A binder at this site on the CRISPR-associated endoribonuclease Cas2 from Cytophagales faced mixed chemistry. A helix presented leucines and isoleucine among polar side chains, and a neighboring strand offered backbone groups for hydrogen bonding. The problem was to cover the greasy surface without stranding polar atoms away from water. All structures and outcomes described here were computed, and none was measured.

The target sequence was: MLYLASYDIENDKLRLKVANSLLAAGLERLQRSVFVGTLDDGGQQRLLTEINRYLLDADPAGTQFMLMPLAEAYARKTDWLGHGPPDWTYHCHQALTLII

The starting binder, a nanobody numbered sequentially along its chain, was: QVQLVESGGGVVQAGGSLRLSCAASGSPVRFLFVAWYRQAPGNVRRLVAAIDLTKDTTNYEDSVRGRFTISRDNAENTVSLQMNSLKPEDTAIYYCNVLIQVLESGAFIISWGQGTQVTVSS

Computed backbone of the complex, before any changes:
Amino acid sequence: MLYLASYDIENDKLRLKVANSLLAAGLERLQRSVFVGTLDDGGQQRLLTEINRYLLDADPAGTQFMLMPLAEAYARKTDWLGHGPPDWTYHCHQALTLII
Amino acid sequence: QVQLVESGGGVVQAGGSLRLSCAASGSPVRFLFVAWYRQAPGNVRRLVAAIDLTKDTTNYEDSVRGRFTISRDNAENTVSLQMNSLKPEDTAIYYCNVLIQVLESGAFIISWGQGTQVTVSS
């Protein structure tokens, strides 16, 4: 399933750990604290467990993490200014096609 | 938007009881993991109690074990910390930390409440 991950984390070390976990899970960075990519149920559960453990040490006033499922059609309607859109074909379909 | 609301703090004499609640408002949610932390003035925030609702397991800091009980009420979208036999050293700001799933969107959110003051006088 396609997911958007977004976070607000003030601690620099924890923010880096979260970003690295998202990258290791195969998500692409869209913005400084916004990632997108496909996760299966096992991958999604492992990612949430890992990030939750990191954020247990965070400052309560400045910390939130969200992982939201997306429909591909709505993701492709996103307007972009500056850096161009992500490779939606890769994230949604092309990786599976290349494996076949 | 989902908001966490902590309640139940206040001033109580040693030996007394308080019940803290952490409620999700806005949209219906499923709680997956809940932890209560506390921070006394000039100290680091420390874990008090946690519940993993996917495994139905609990964990307590040694100093509160047997006195505090963490529980959930899925029907009311709340998680609570029952605090009995309170001591002056329990004085702190208490925070709930949650991992929730918003039922309408399927989104997973990790967030904290704003904190509630507990003061135990001798």
């Amino acid at each position: 399933m396609l997911y958007l991950a977004s976070y607000d984390i003030e601690n620099d070390k924890l923010r880096l750990k979260v970003a690295n976990s998202l990258l290791a899970a195969g998500l692409e960075r869209l913005q400084r604290s916004v990632f997108v990519g496909t996760l299966d149920d096992g991958g999604q559960q492992r990612l949430l467990t890992e990030i939750n453990r990191y954020l247990l040490d965070a400052d309560p006033a400045g910390t939130q993490f969200m992982l939201m499922p997306l429909a591909e059609a709505y993701a492709r309607k996103t307007d972009w200014l500056g850096h161009g859109p992500p490779d939606w074909t890769y994230h949604c379909h092309q990786a599976l096609t290349l494996i076949i | 938007q989902v908001q966490l609301v902590e309640s139940g703090g206040g001033v109580v004499q040693a030996g007394g009881s308080l019940r803290l609640s952490c409620a999700a408002s806005g949209s219906p949610v499923r709680f997956l993991f809940v932890a209560w932390y506390r921070q006394a003035p000039g100290n680091v925030r420390r874990l008090v109690a946690a519940i993993d609702l996917t495994k139905d397991t609990t964990n307590y800091e040694d100093s509160v074990r047997g006195r505090f009980t963490i529980s959930r009420d899925n029907a009311e979208n709340t998680v609570s910390l029952q605090m009995n036999s309170l001591k002056p050293e329990d004085t702190a700001i208490y925070y709930c930390n949650v991992l929730i799933q918003v039922l309408e969107s399927g989104a997973f959110i990790i967030s904290w409440g704003q904190g509630t003051q507990v003061t135990v006088s001798s």

In the starting model, the binder's CDR3 loop ran along the target strand, with F108 and I110 making backbone hydrogen bonds to target L67 and F65. Binder F108 also lay against target Q44 and L48, and I110 against I51, N52, L55 and F65. Framework residues Y37, R45, Y95 and W112 gathered around the target stretch from L55 to T63.

The first round swapped L to N at position 32 in CDR1, L to F at 53 in CDR2 and S to T at 105 in CDR3. The predicted outcome for engagement of the target was an improvement. Positions 32 and 53 made no steady contact before or after, and either side chain at 105 only grazed target P69. The contacts did not explain the gain, and all three swaps were carried forward together.

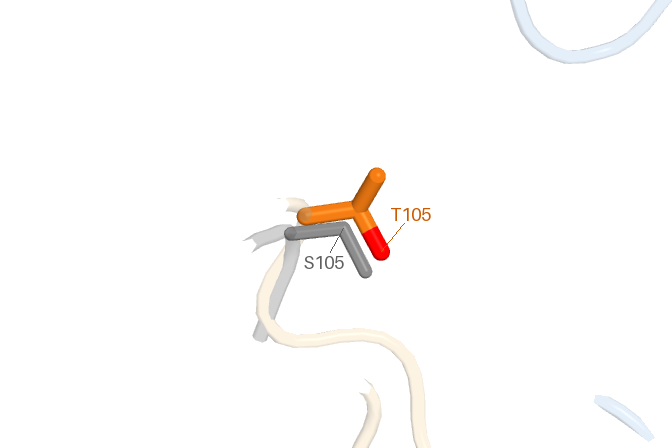
S to T at position 105, with no target residue near enough to draw; close-ups show old side chains in gray, new ones in orange and target residues in blue. Each close-up shows one of several predicted models, with close polar atoms joined by dashes; the text goes by what most predictions agree on, which may be fewer bonds.

Round two swapped I to K at position 109 in CDR3. Predicted affinity fell sharply. The isoleucine had rested against target Q64 and M66, whereas the lysine variant could not be placed on the target with confidence. A flexible, charged side chain probably suited this strand poorly compared with a branched hydrocarbon, and I109 stayed.

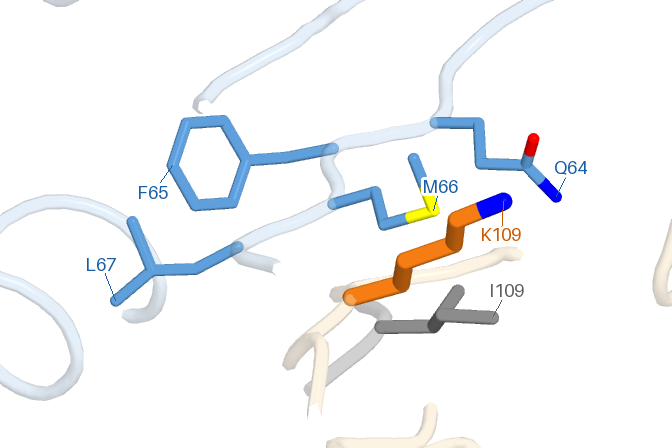
I to K at position 109, overlaid on the earlier pose beside target Q64, F65, M66 and L67.

With N swapped to F at position 97 in CDR3, in round three, binding was predicted to be better. The asparagine had reached only target L56, while the ring extended to N52 and L55 as well. It plausibly shielded more of the helix's hydrophobic face from water. This variant became the best design so far.

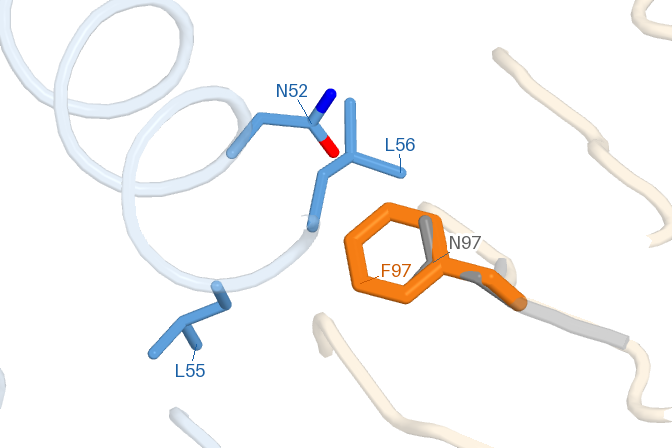
N to F at position 97, with target N52, L55 and L56.

Round four swapped F to G at position 33 in CDR1, along with F to K at 97 and L to F at 99 in CDR3. The computed outcome was a large loss, and no reliable pose emerged. Both binder phenylalanines had covered target L56, and binder L99 had brushed target N52. Removing those rings and bringing a charge near leucines may have been responsible, but the swaps could not be judged separately. None was kept.

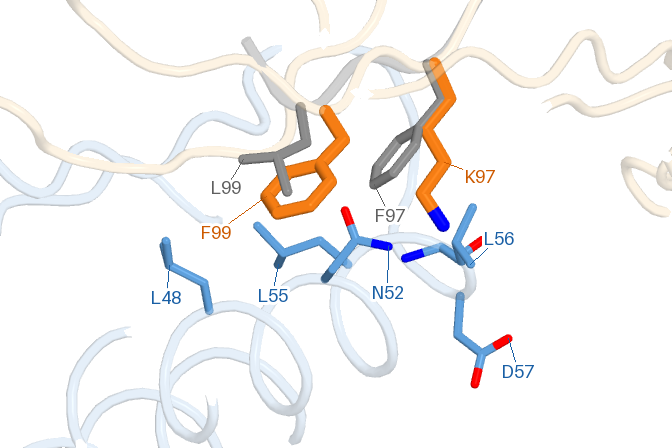
F to K at position 97 and L to F at 99, overlaid on the earlier pose near target L48, N52, L55, L56 and D57.

Round five swapped F to Q at position 97, and predicted affinity went down. Glutamine hydrogen-bonded to target N52 and still touched L56, but gave up L55. Binder Y37 also gained a hydrogen bond to the backbone of target L56. These polar contacts apparently did not repay the loss of the ring's packing, so F97 remained.

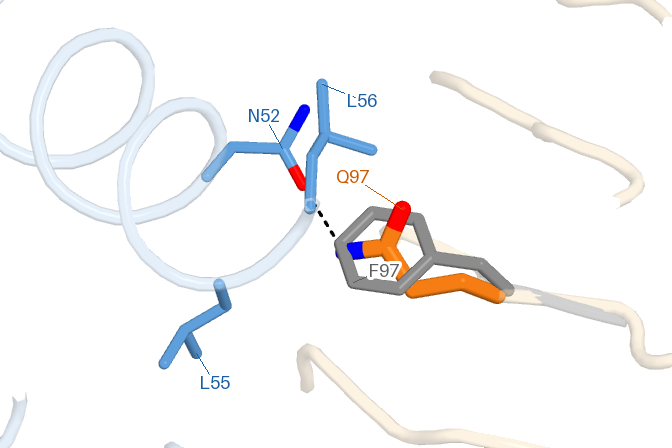
F to Q at position 97, with target N52, L55 and L56.

When round six swapped S to G at position 111 in CDR3, binding was expected to be comparable. The serine had hydrogen-bonded to target Q64, while glycine merely skimmed T63 and Q64. That bond seemed to be worth little, perhaps because water could serve equally well as a partner. The best design so far kept its serine.

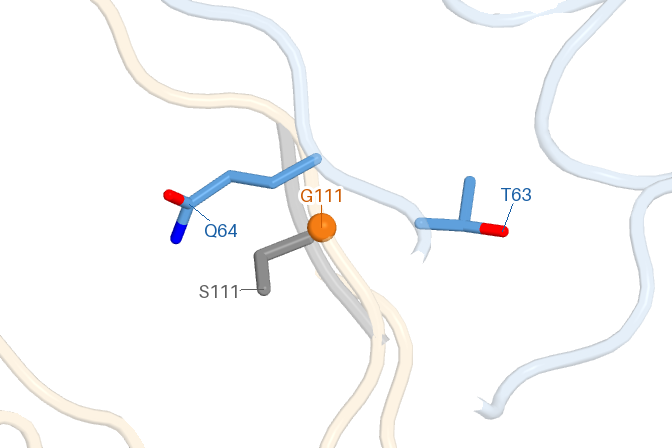
S to G at position 111, with target T63 and Q64.

Round seven combined F to D at position 33 with two CDR3 swaps, G to E at 106 and I to S at 110. The modelled result was a severe loss, with no trustworthy placement of the binder. Acids replaced residues that had lain on target L56 and close to P69, and a small hydroxyl side chain replaced the isoleucine between the target's helix and strand. Any of these could have disrupted hydrophobic contact, and all were dropped.

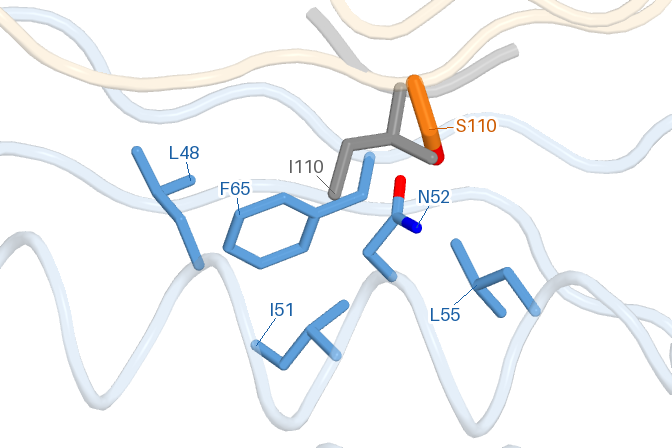
I to S at position 110, overlaid on the earlier pose among target L48, I51, N52, L55 and F65.

Round eight swapped F to I at position 33, T to G at 54 in CDR2 and F to N at 97. Predicted affinity declined. Binder I33 left target L56 and only grazed N52, while N97 lost L55 and kept faint contact with N52 and L56. Position 54 had no steady contact either way. Thinner coverage of the helix was a reasonable explanation, consistent with round three, and the variant was set aside.

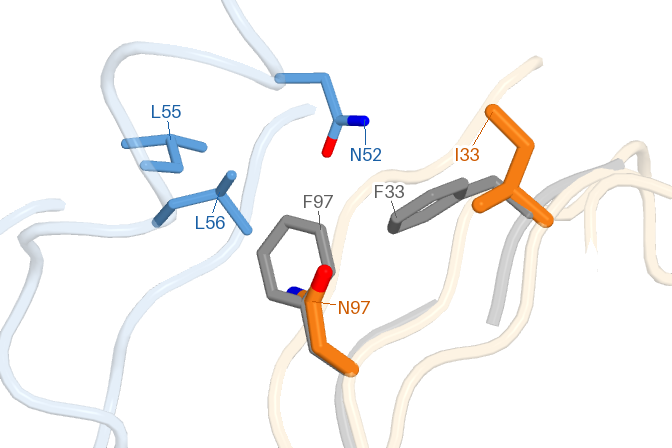
F to N at position 97 and F to I at 33, with target N52, L55 and L56.

With I swapped to T at position 110, in round nine, binding was likely to be far poorer. Threonine kept the backbone pairing with target F65 and added a hydrogen bond to that backbone. Its packing, however, shrank to L55, leaving I51, N52 and F65. Since both amino acids branch at the beta carbon, the loss pointed to the isoleucine's hydrophobic bulk. I110 was retained.

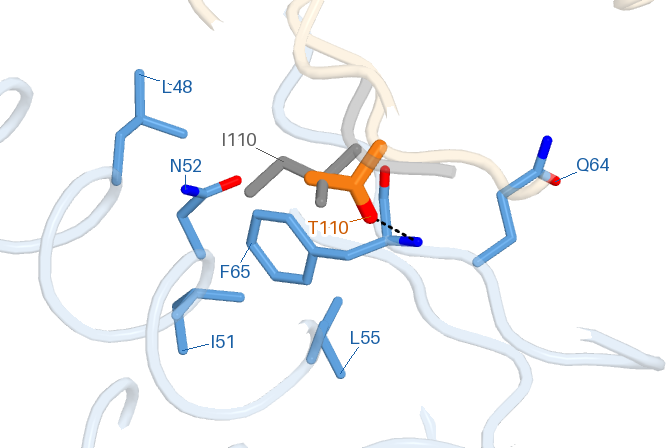
I to T at position 110, with target L48, I51, N52, L55, Q64 and F65.

Round ten swapped F to H at position 97. The predicted outcome for engagement was a large improvement. Histidine held on to target L55 and L56 and formed a hydrogen bond to N52, where phenylalanine had only packed. Binder L99 also settled against target L48. A flat ring with polar nitrogens appeared to unite what phenylalanine and glutamine had each offered alone, and this became the best design so far.

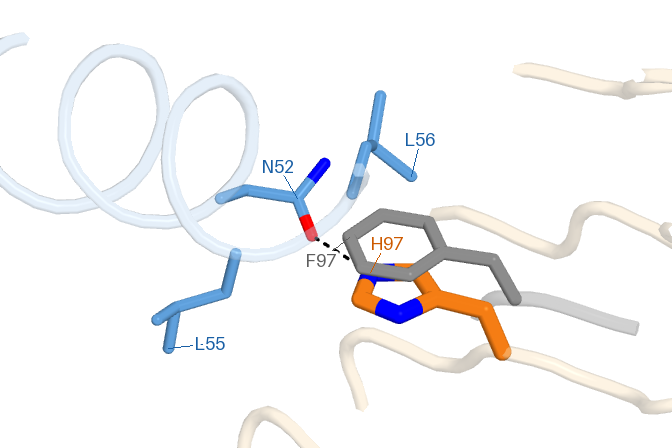
F to H at position 97, with target N52, L55 and L56.

Round eleven swapped F to R at position 33, and predicted affinity dropped steeply. By now the phenylalanine only lightly touched target N52 and L56, and arginine made similarly faint contact with T49 and N52. Binder I109 gained packing on target M66, but H97 lost its bond to N52 and its contact with L55, and L99 left L48. This suggested that F33 helped position its neighbors, and it stayed.

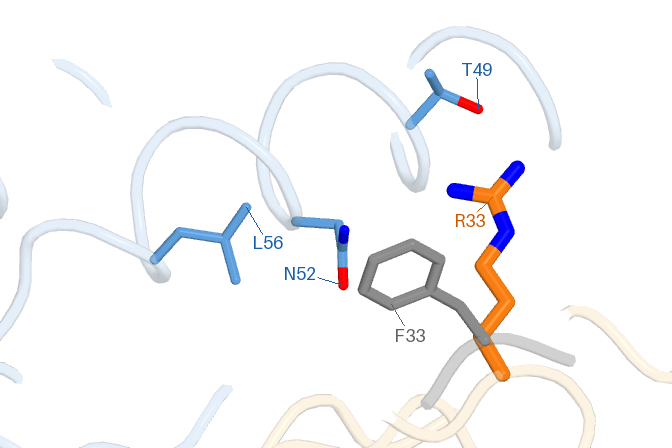
F to R at position 33, with target T49, N52 and L56.

Round twelve swapped S to N at position 27 in CDR1, and G to Q at 106 and F to Y at 108 in CDR3. Binding was expected to be poorer. Position 27 stayed clear of the target, while Q106 pressed on target P69, which glycine had just brushed. Binder Y108 kept the phenylalanine's contacts and added a hydrogen bond to target Q44, and F33 regained packing on target L56. These added contacts left the decline unexplained, and the swaps were discarded.

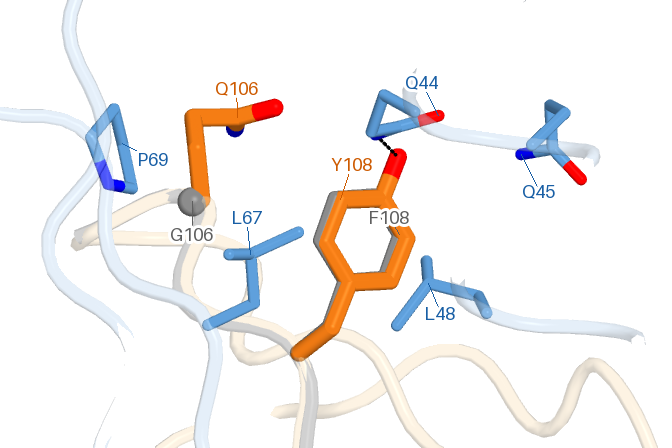
F to Y at position 108 and G to Q at 106, with target Q44, Q45, L48, L67 and P69.

Round thirteen made three CDR3 swaps: V to M at position 102, F to Y at 108 and I to F at 109. The computed outcome was essentially no change. Position 102 made no steady contact, and Y108 again bonded to target Q44. Binder F109 lay against target Q64 and M66, whereas the isoleucine by then only skimmed F65 and M66. Both new rings seemed tolerable, though opposing effects could have cancelled. The variant was not adopted.

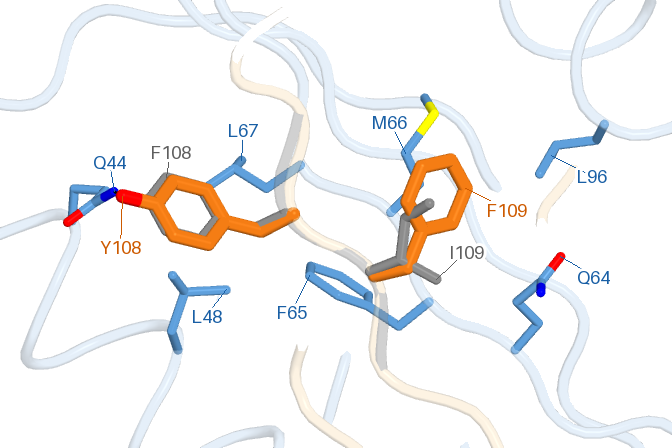
F to Y at position 108 and I to F at 109, with target Q44, L48, Q64, F65, M66, L67 and L96.

Round fourteen swapped F to S at position 33, H to N at 97 and V to L at 102. Predicted affinity went down heavily. Binder S33 barely reached target N52, and N97 kept L56 but lost L55 and the hydrogen bond to N52. Position 102 remained out of contact, while binder I109 gained packing on target M66. Losing both rings near the helix was the likeliest cause, and the best design so far stood.

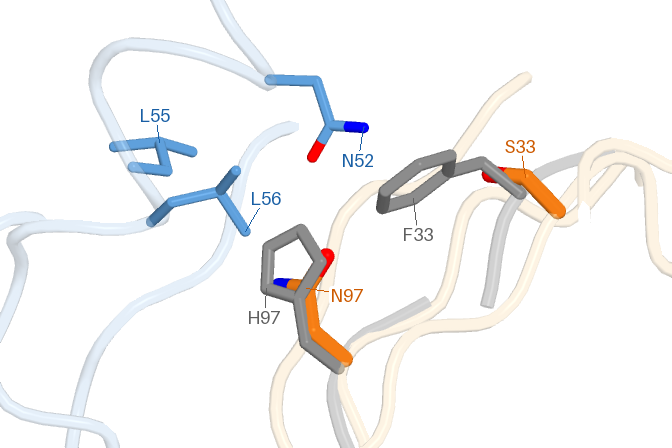
H to N at position 97 and F to S at 33, with target N52, L55 and L56.

With S swapped to Q at position 27, in round fifteen, binding was likely to be comparable. Neither side chain made steady contact with the target, so this exchange of polar groups presumably had little to act on. S27 was kept.

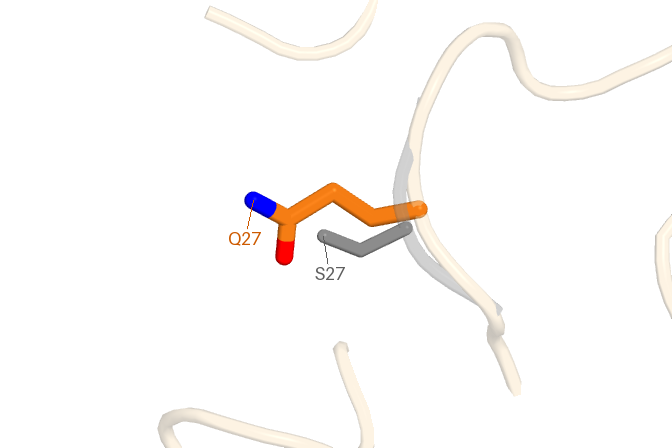
S to Q at position 27, with the old binder overlaid on the new pose and no target residue near enough to draw.

Round sixteen swapped T back to S at position 105. The predicted outcome was no real change. Both side chains just brushed target P69, and the threonine's methyl group seemed dispensable. This hinted that the first round's gain had come from its other swaps, although the surrounding design now differed. T105 remained.

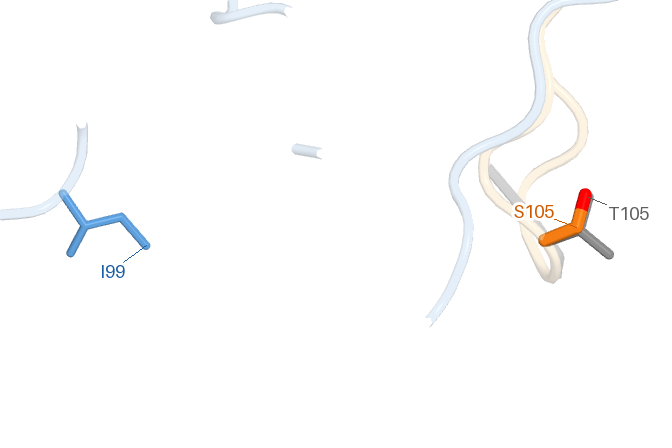
T to S at position 105, with target I99.

Round seventeen swapped I to L at position 110, and predicted affinity fell markedly. Leucine kept target L55, F65 and the backbone pairing, but lost I51 and N52, and the pose shifted. Binder R45 lost its bonds to the backbone of target L56 and A58, while binder Y37 traded packing on L56 for a bond to the L55 backbone. Binder F33 and F108 gained packing on target L56 and L67, respectively. Leucine is isoleucine's isomer, so shape evidently mattered as well as greasiness. The swap was rejected.

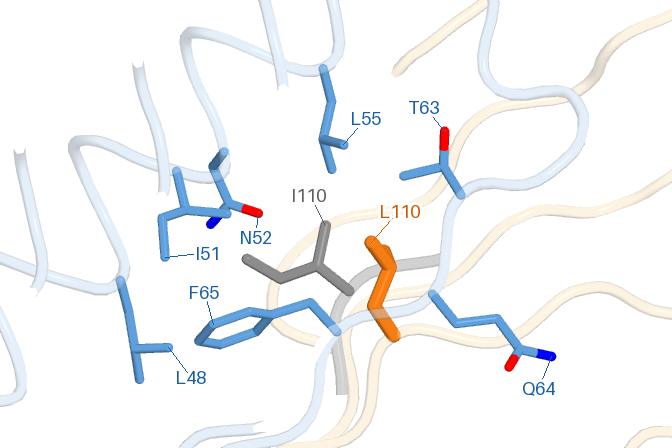
I to L at position 110, with target L48, I51, N52, L55, T63, Q64 and F65.

The best design overall came from round ten and carried N32, F53, H97 and T105. It had a confidently modelled interface and was predicted to bind far better than the start.

Its sequence was: QVQLVESGGGVVQAGGSLRLSCAASGSPVRFNFVAWYRQAPGNVRRLVAAIDFTKDTTNYEDSVRGRFTISRDNAENTVSLQMNSLKPEDTAIYYCHVLIQVLETGAFIISWGQGTQVTVSS

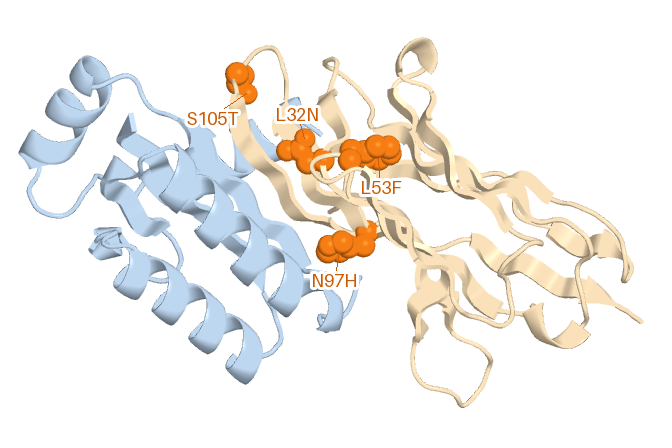
The whole final complex, with the target in pale blue, the binder in pale orange and side chains changed from the start as orange spheres.

The predictions favored a binder that paired its CDR3 backbone with target F65 and L67 while covering the adjacent helix. Position 110 called for isoleucine against target I51, N52, L55 and F65. Position 97 did best with histidine, whose ring covered target L55 and L56 while bonding to N52. An aromatic at 108 and leucine at 99 covered target L48, and A107 met target M68. Framework Y37, R45, Y95 and W112 held the region around target L56 and P60, though they were never varied.

The predictions also favored keeping phenylalanine at 33 and a hydrophobic side chain at 109, while positions 27, 105 and 111 tolerated the swaps tried there alone. The things to avoid were positive charge at 33 or 109, a smaller or differently branched side chain at 110, and any hydrogen bond bought at the cost of hydrophobic packing.